A nanobody against an acyl carrier protein

The nanobody in this run covered a largely helical patch on an acyl carrier protein from Micromonospora chaiyaphumensis. Leucine, methionine and valine side chains made the middle of the patch greasy, while a serine lay at one edge and an acidic stretch ran along another. Nothing here was measured: the structures and every verdict on binding came from computation.

The target sequence: MMENIREQVRAFLARYIRDREVADDEDIFTAGHVNSLFVMQLVLFVEGELDCPVADEDLELENFSSVDAIVALVERRTAAVRG

The starting nanobody: DVQLVESGGGLVHPGGSLRLSCAASGRTSSIDDMGWFRQAPGKDREFVAAISVGGGITYYADSVQGRFTISRDNDKNSVYLQMNSLKPEDTAVYYCAAVGLGRIGGPERILMYWGRGTQVTVSS

The two are predicted to dock like this:
């Protein structure tokens, strides 16, 4: 459907981290502009907007800590579903 | 294991107020931030408000800023949402949410907890 998951992730983060650009490899939780409940918003975004179910095994902070990490998670889960 | 139980929902006229409560039980020491999400019929669940473990930092969705107030009582392991100036678009099931970050010899885990929800209906 949408071929650029990375752009969707960047757009989502831009709604909540407005005071500067976030590099794709930058840890968004150590940047200090989001609370830890934001990870629940990220999970809902990944499942709902990116149509990517998140399994219990995937609930590690590293998987949601940057644009790169979220994209990698989605790509892994999409490949597993197809396999 | 943590359980979250909401109460205080109901039917109210536009402009009215309600106060939601959420009591946490079980291994509550694993909880960091708590908050509220809501889900209206036919819509995705959306963030409403969050409060830090210390109670000093609060966050609100733009749609509720200035009308809703979140507070927390750690002695009672409870979080509250005071909803003032209610509008029909606030009609939803409101879910208490809690998150904890922790590790057991490995990567830092996300511990996510949801309540069963309480219905809020704002209608003339």
């Amino acid at each position: 459907m949408m071929e650029n998951i990375r752009e969707q992730v960047r757009a989502f983060l831009a709604r909540y981290i407005r005071d500067r650009e976030v590099a794709d490899d930058e840890d968004i939780f150590t940047a200090g502009h989001v609370n830890s409940l934001f990870v629940m918003q990220l999970v809902l975004f990944v499942e709902g907007e990116l149509d990517c179910p998140v399994a219990d095994e995937d609930l590690e902070l590293e998987n949601f800590s940057s644009v790169d990490a979220i994209v990698a998670l989605v790509e892994r889960r999409t490949a597993a579903v197809r396999g | 294991d943590v359980q979250l139980v909401e109460s205080g929902g109901g039917l109210v006229h536009p402009g009215g107020s309600l106060r939601l409560s959420c009591a946490a039980s079980g291994r509550t020491s694993s909880i960091d931030d708590m908050g509220w999400f809501r889900q209206a019929p036919g819509k995705d669940r959306e963030f409403v408000a969050a409060i830090s473990v210390g109670g000093g930092i609060t966050y609100y969705a733009d749609s509720v800023q200035g009308r809703f107030t979140i507070s927390r009582d750690n002695d009672k392991n409870s979080v509250y949402l005071q909803m003032n100036s209610l509008k029909p678009e606030d009609t939803a099931v409101y879910y208490c949410a809690a998150v904890g970050l922790g590790r057991i010899g490995g990567p830092e885990r996300i511990l996510m907890y949801w309540g069963r929800g309480t219905q809020v209906t704002v209608s003339s």

Residues are numbered sequentially along each chain, not by an antibody convention. At the start, the binder's framework residues F37, F47 and W114 together covered the target's L37, M40, Q41 and L44. CDR3 lay along target residues D56 to L61, and CDR1 reached the target's S36. Each variant made one substitution in the running best and replaced it only if predicted to bind better.

The first variant was P107→R, at a CDR3 proline that rested against the target's E60. The model put it at about parity in affinity with the starting design. The arginine kept that contact and added a salt bridge to E60. A charge pair at the rim competes with water, which may be why it bought nothing.

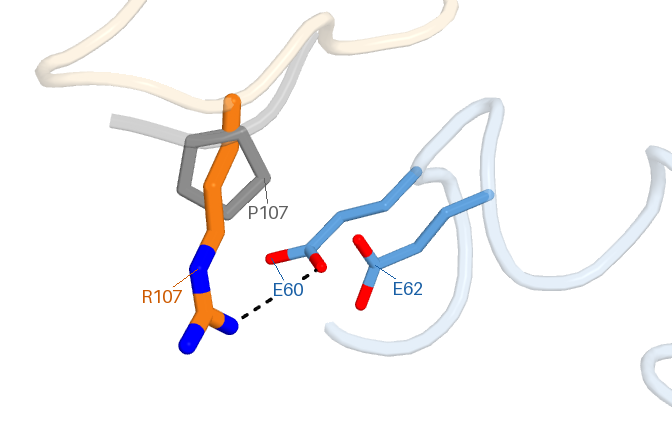
P107→R near the target's E60 and E62, with the old side chain gray, the new one orange and target residues blue. Only one of the repeated predictions is pictured each time, with dashes for its possible hydrogen bonds; some don't hold up in repeat predictions, and the text doesn't count them.

I110→N changed a CDR3 isoleucine that nestled among the target's V39, L59, E60, L61 and F64 and made a backbone hydrogen bond with L59. In the model, this left the binder far worse at binding the target. No reliable pose emerged, so there were no new contacts to read. A polar amide was probably a poor occupant for such a hydrophobic pocket.

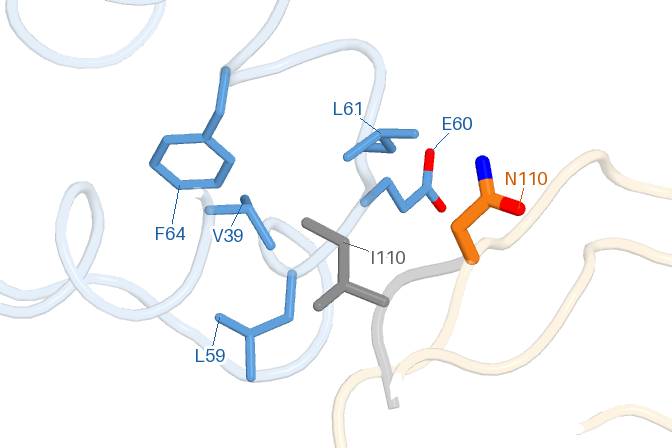
I110→N with the target's V39, L59, E60, L61 and F64.

D32→S replaced a CDR1 aspartate that only grazed the target's S36. Predicted affinity stayed about the same. The serine brushed S36 just as lightly, suggesting that neither side chain contributed much in this setting.

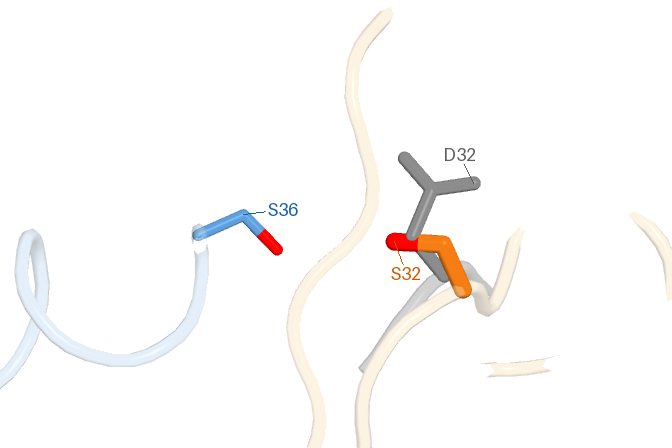
D32→S beside the target's S36.

L101→Q put an amide in place of a CDR3 leucine that leaned on the target's L61. The modelled grip neither tightened nor loosened appreciably. The glutamine found no lasting partner, so the leucine's contact with L61 was apparently dispensable.

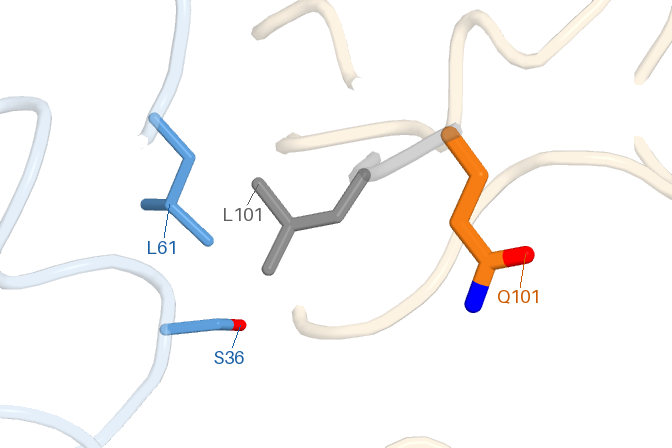
L101→Q with the target's S36 and L61.

E108→V altered a CDR3 glutamate that lay against the target's L61 and shared a backbone hydrogen bond with it. The prediction was a gain in affinity, and this variant became the running best. Valine kept both interactions, so no new contact explained the gain. Plausibly, a nonpolar, β-branched residue suited both the neighboring leucine and an extended backbone, and shedding a negative charge near the target's acidic stretch may have helped.

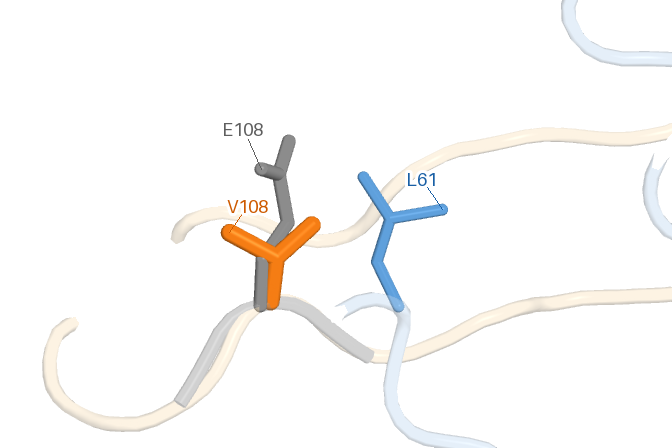
E108→V against the target's L61.

With V108 in place, P107→N exchanged the proline touching the target's E60 for a small polar residue. The binder appeared no better or worse at binding in the model. Asparagine sat against E60 too, which suggested that the loop did not depend on the proline ring.

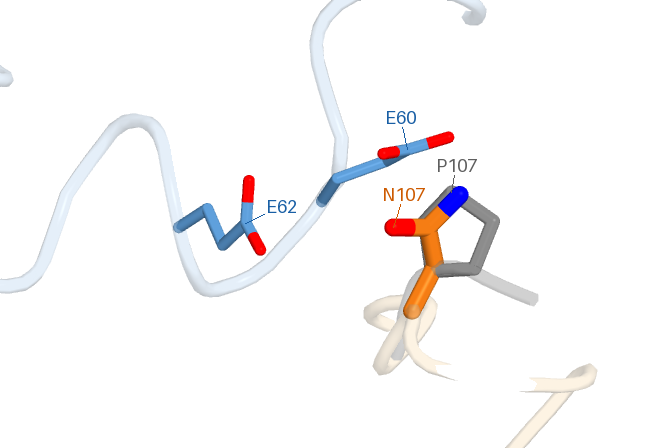
P107→N near the target's E60 and E62.

Y59→R changed a CDR2 tyrosine that lay over the target's loop residues V34 and N35. Predicted affinity held roughly level. The arginine gave up those contacts and hydrogen-bonded to the target's Q41 instead, perhaps an even trade.

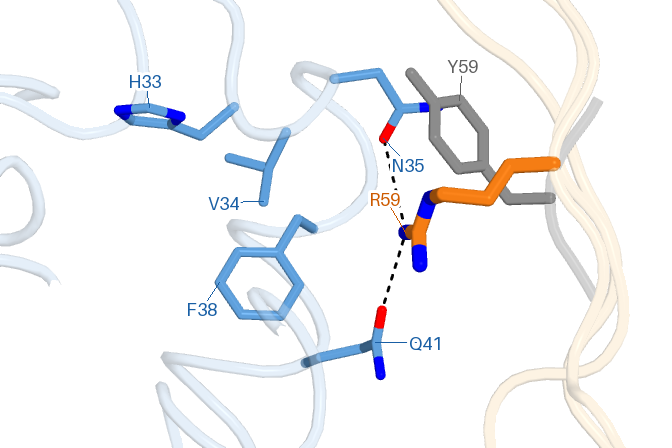
Y59→R with the target's H33, V34, N35, F38 and Q41.

D33→P replaced the CDR1 aspartate that hydrogen-bonded to the target's S36, including its backbone. The modelled grip loosened greatly, and the complex could not be placed with confidence. Proline has no side-chain group for hydrogen bonding and restricts the backbone, so it probably broke the link to S36 and may have distorted the loop.

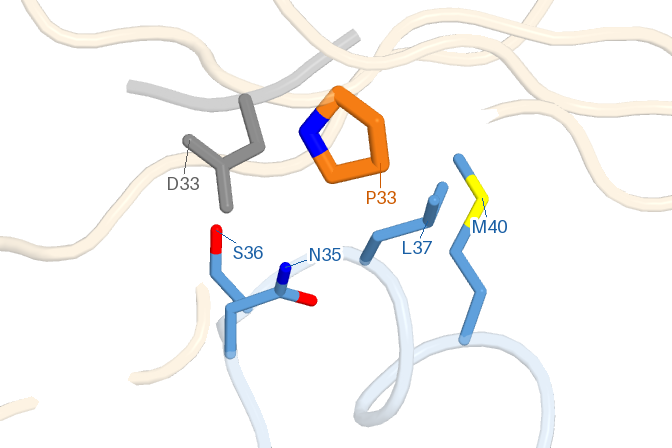
D33→P with the target's N35, S36, L37 and M40.

Y59→L put a smaller, aliphatic residue in place of the tyrosine over the target's V34 and N35. The model showed a loss in affinity relative to the running best. Leucine touched the target's Q41, while the binder's D33 lost its bond to the backbone of target S36 and the binder's M112 came away from target L59. Unlike arginine, leucine could offer no hydrogen bond in return for the tyrosine's contacts, which may explain the difference.

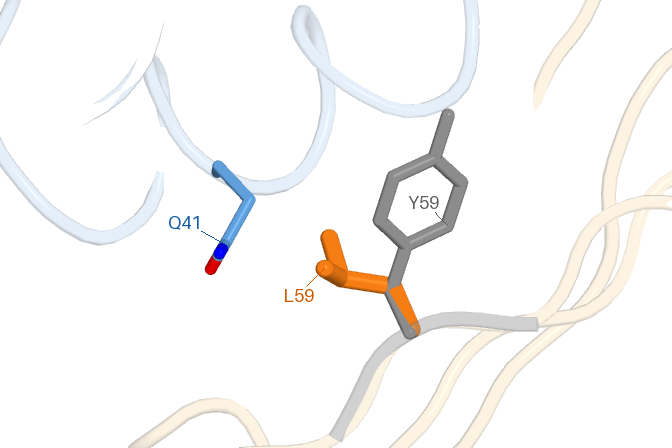
Y59→L near the target's Q41, with the old binder overlaid on the new pose.

I110→R brought a long, charged side chain to the position that filled the pocket formed by the target's V39, L59, E60, L61 and F64. This left the binder far worse at binding in the model. The pose shifted, and the arginine lay against the target's L61, made a backbone hydrogen bond with it and formed a salt bridge with the target's E62. The binder's I104 and M112 picked up contacts, but its F37, D62 and L101 lost theirs with target L37, R18 and L61, respectively. Taken with the asparagine result, this suggested that the pocket needed a hydrophobic occupant and that a nearby salt bridge could not compensate.

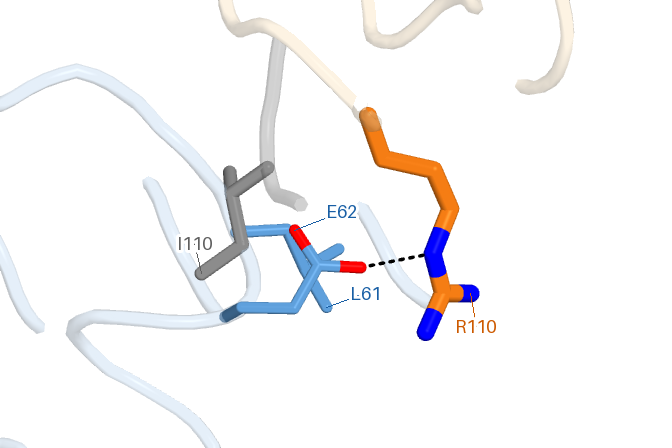
I110→R with the target's L61 and E62, the old binder overlaid on the new pose.

P107→L placed a hydrophobic side chain where the proline met the target's E60. Predicted affinity was essentially unchanged. The leucine scarcely reached E60, and the binder's L101 slipped off the target's L61, again at no evident cost.

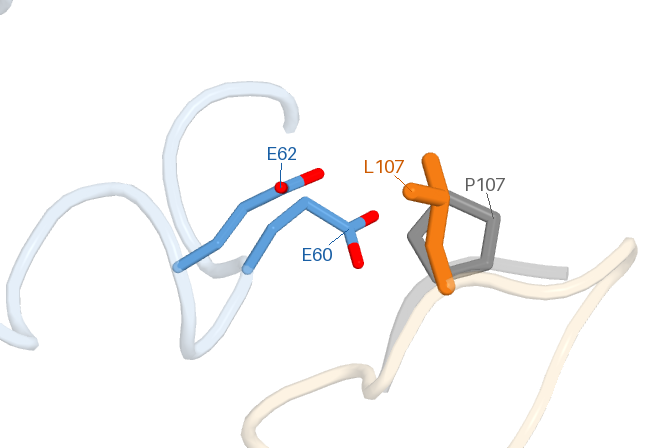
P107→L near the target's E60 and E62.

D33→H swapped the aspartate bonded to the target's S36 for an imidazole ring. The predicted grip tightened, and this variant, carrying V108 as well, became the running best. Histidine kept a hydrogen bond to S36, though not the one to its backbone, and also pressed against the target's L37. The binder's F47 and Y59 closed on that leucine as its F37 moved off it, while binder R45 left target L44 and binder Y59 left target N35. The likely advantage was a side chain that could both satisfy the serine and cover the leucine.

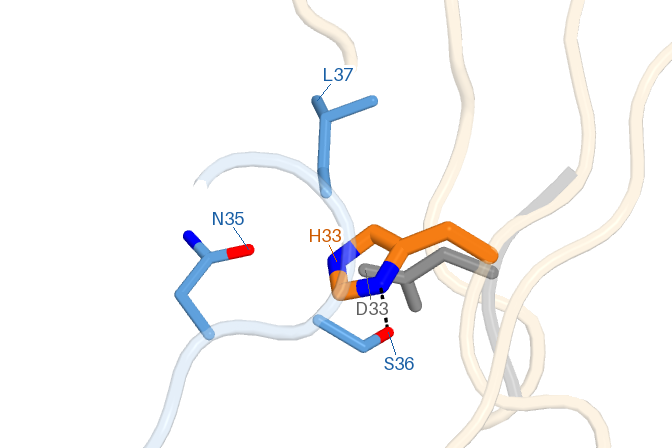
D33→H with the target's N35, S36 and L37, the old binder overlaid on the new pose.

L101→A trimmed the CDR3 leucine, which in the new running best rested on the target's V34. The model showed a large loss in affinity. Alanine made no persistent contact, and a new hydrogen bond from the binder's Y59 to the target's N35 did not make up for it. Glutamine had been tolerated here, but before V108 and H33 were present and when the leucine had a different partner. Either the V34 contact had come to matter or the loop needed bulk at this position, and the two variants could not distinguish these explanations.

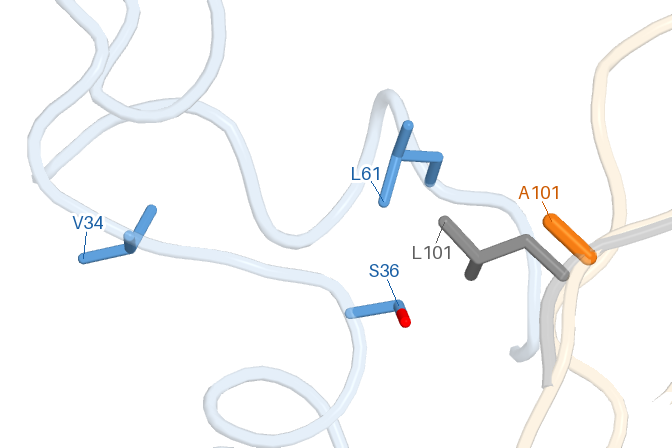
L101→A with the target's V34, S36 and L61.

R109→L removed a CDR3 arginine that formed salt bridges with the target's D56 and E60, hydrogen-bonded to the backbone of D56 and lay against L59 and E60. In the model, the binder came out no better or worse at binding. Leucine only skimmed L59 and E60. The arginine's network, elaborate as it looked, may have barely repaid the cost of stripping water from its charges.

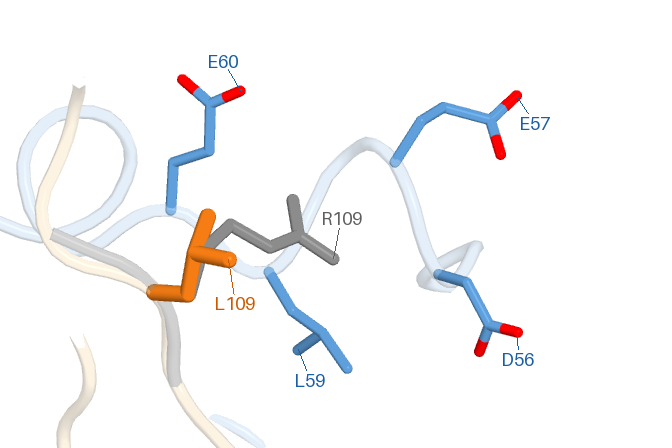
R109→L with the target's D56, E57, L59 and E60.

P107→Y set an aromatic ring where the proline touched the target's E60. Predicted affinity again stayed level. Tyrosine lay against E60, while the binder's R109 stopped packing against it. With four quite different replacements tolerated, this position seemed to ask little of its side chain.

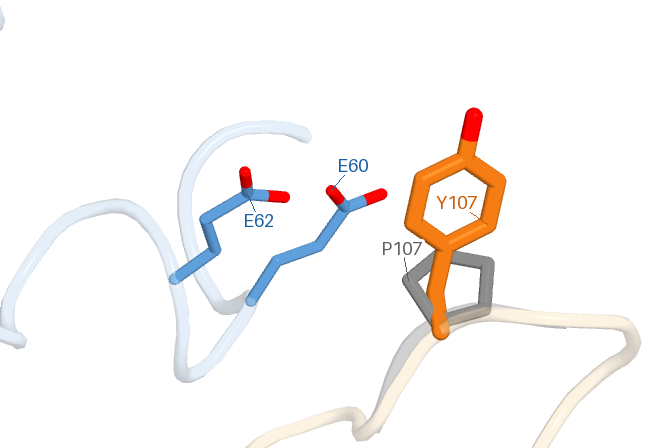
P107→Y near the target's E60 and E62.

D32→S, now made alongside H33 and V108, replaced the aspartate that still only brushed the target's S36. The modelled grip loosened. The serine gained a hydrogen bond to S36, so the contacts did not explain the loss. The same substitution had been neutral earlier, suggesting that its effect depended on the background, perhaps on the adjacent histidine.

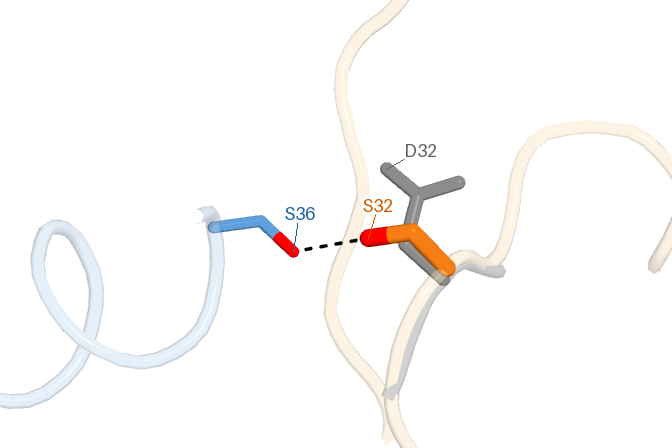
D32→S beside the target's S36.

The best design overall carried E108→V and D33→H. It was predicted to bind far better than the starting nanobody, with a confidently modelled interface.

Its sequence: DVQLVESGGGLVHPGGSLRLSCAASGRTSSIDHMGWFRQAPGKDREFVAAISVGGGITYYADSVQGRFTISRDNDKNSVYLQMNSLKPEDTAVYYCAAVGLGRIGGPVRILMYWGRGTQVTVSS

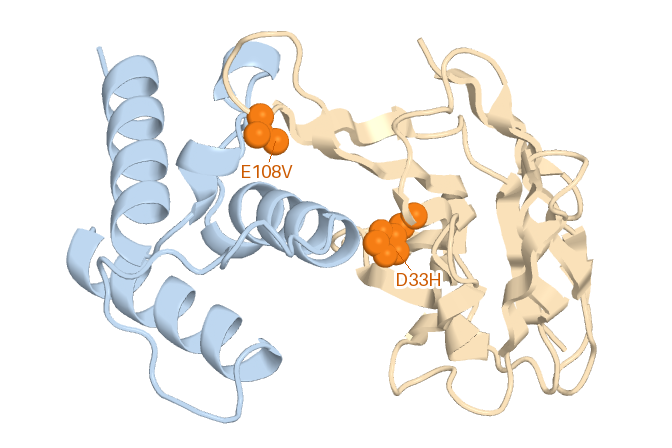
The whole final complex, with the target pale blue, the binder pale orange and the side chains changed by E108→V and D33→H as orange spheres.

For this target, the predictions favored a hydrophobic residue at binder position 110, where isoleucine filled the pocket lined by target V39, L59, L61 and F64. They preferred valine to glutamate at 108, with the backbone bond to target L61 intact. At 33 they favored histidine, which could hydrogen-bond to target S36 while covering L37. In that background, leucine at 101 and aspartate at 32 were worth keeping, and position 59 did better with tyrosine or arginine than with leucine. The binder's F37, F47, A50, A97, V99, M112 and W114 covered the helical face around target L37, M40 and L44, though none was varied to test its importance.

The predictions argued against polar or charged residues at 110, proline at 33 and alanine at 101. They were largely indifferent to salt bridges from 107 and 109 to the acidic rim, favoring instead a binder that covered the target's exposed hydrophobic side chains and kept its hydrogen bond from position 33 to target S36.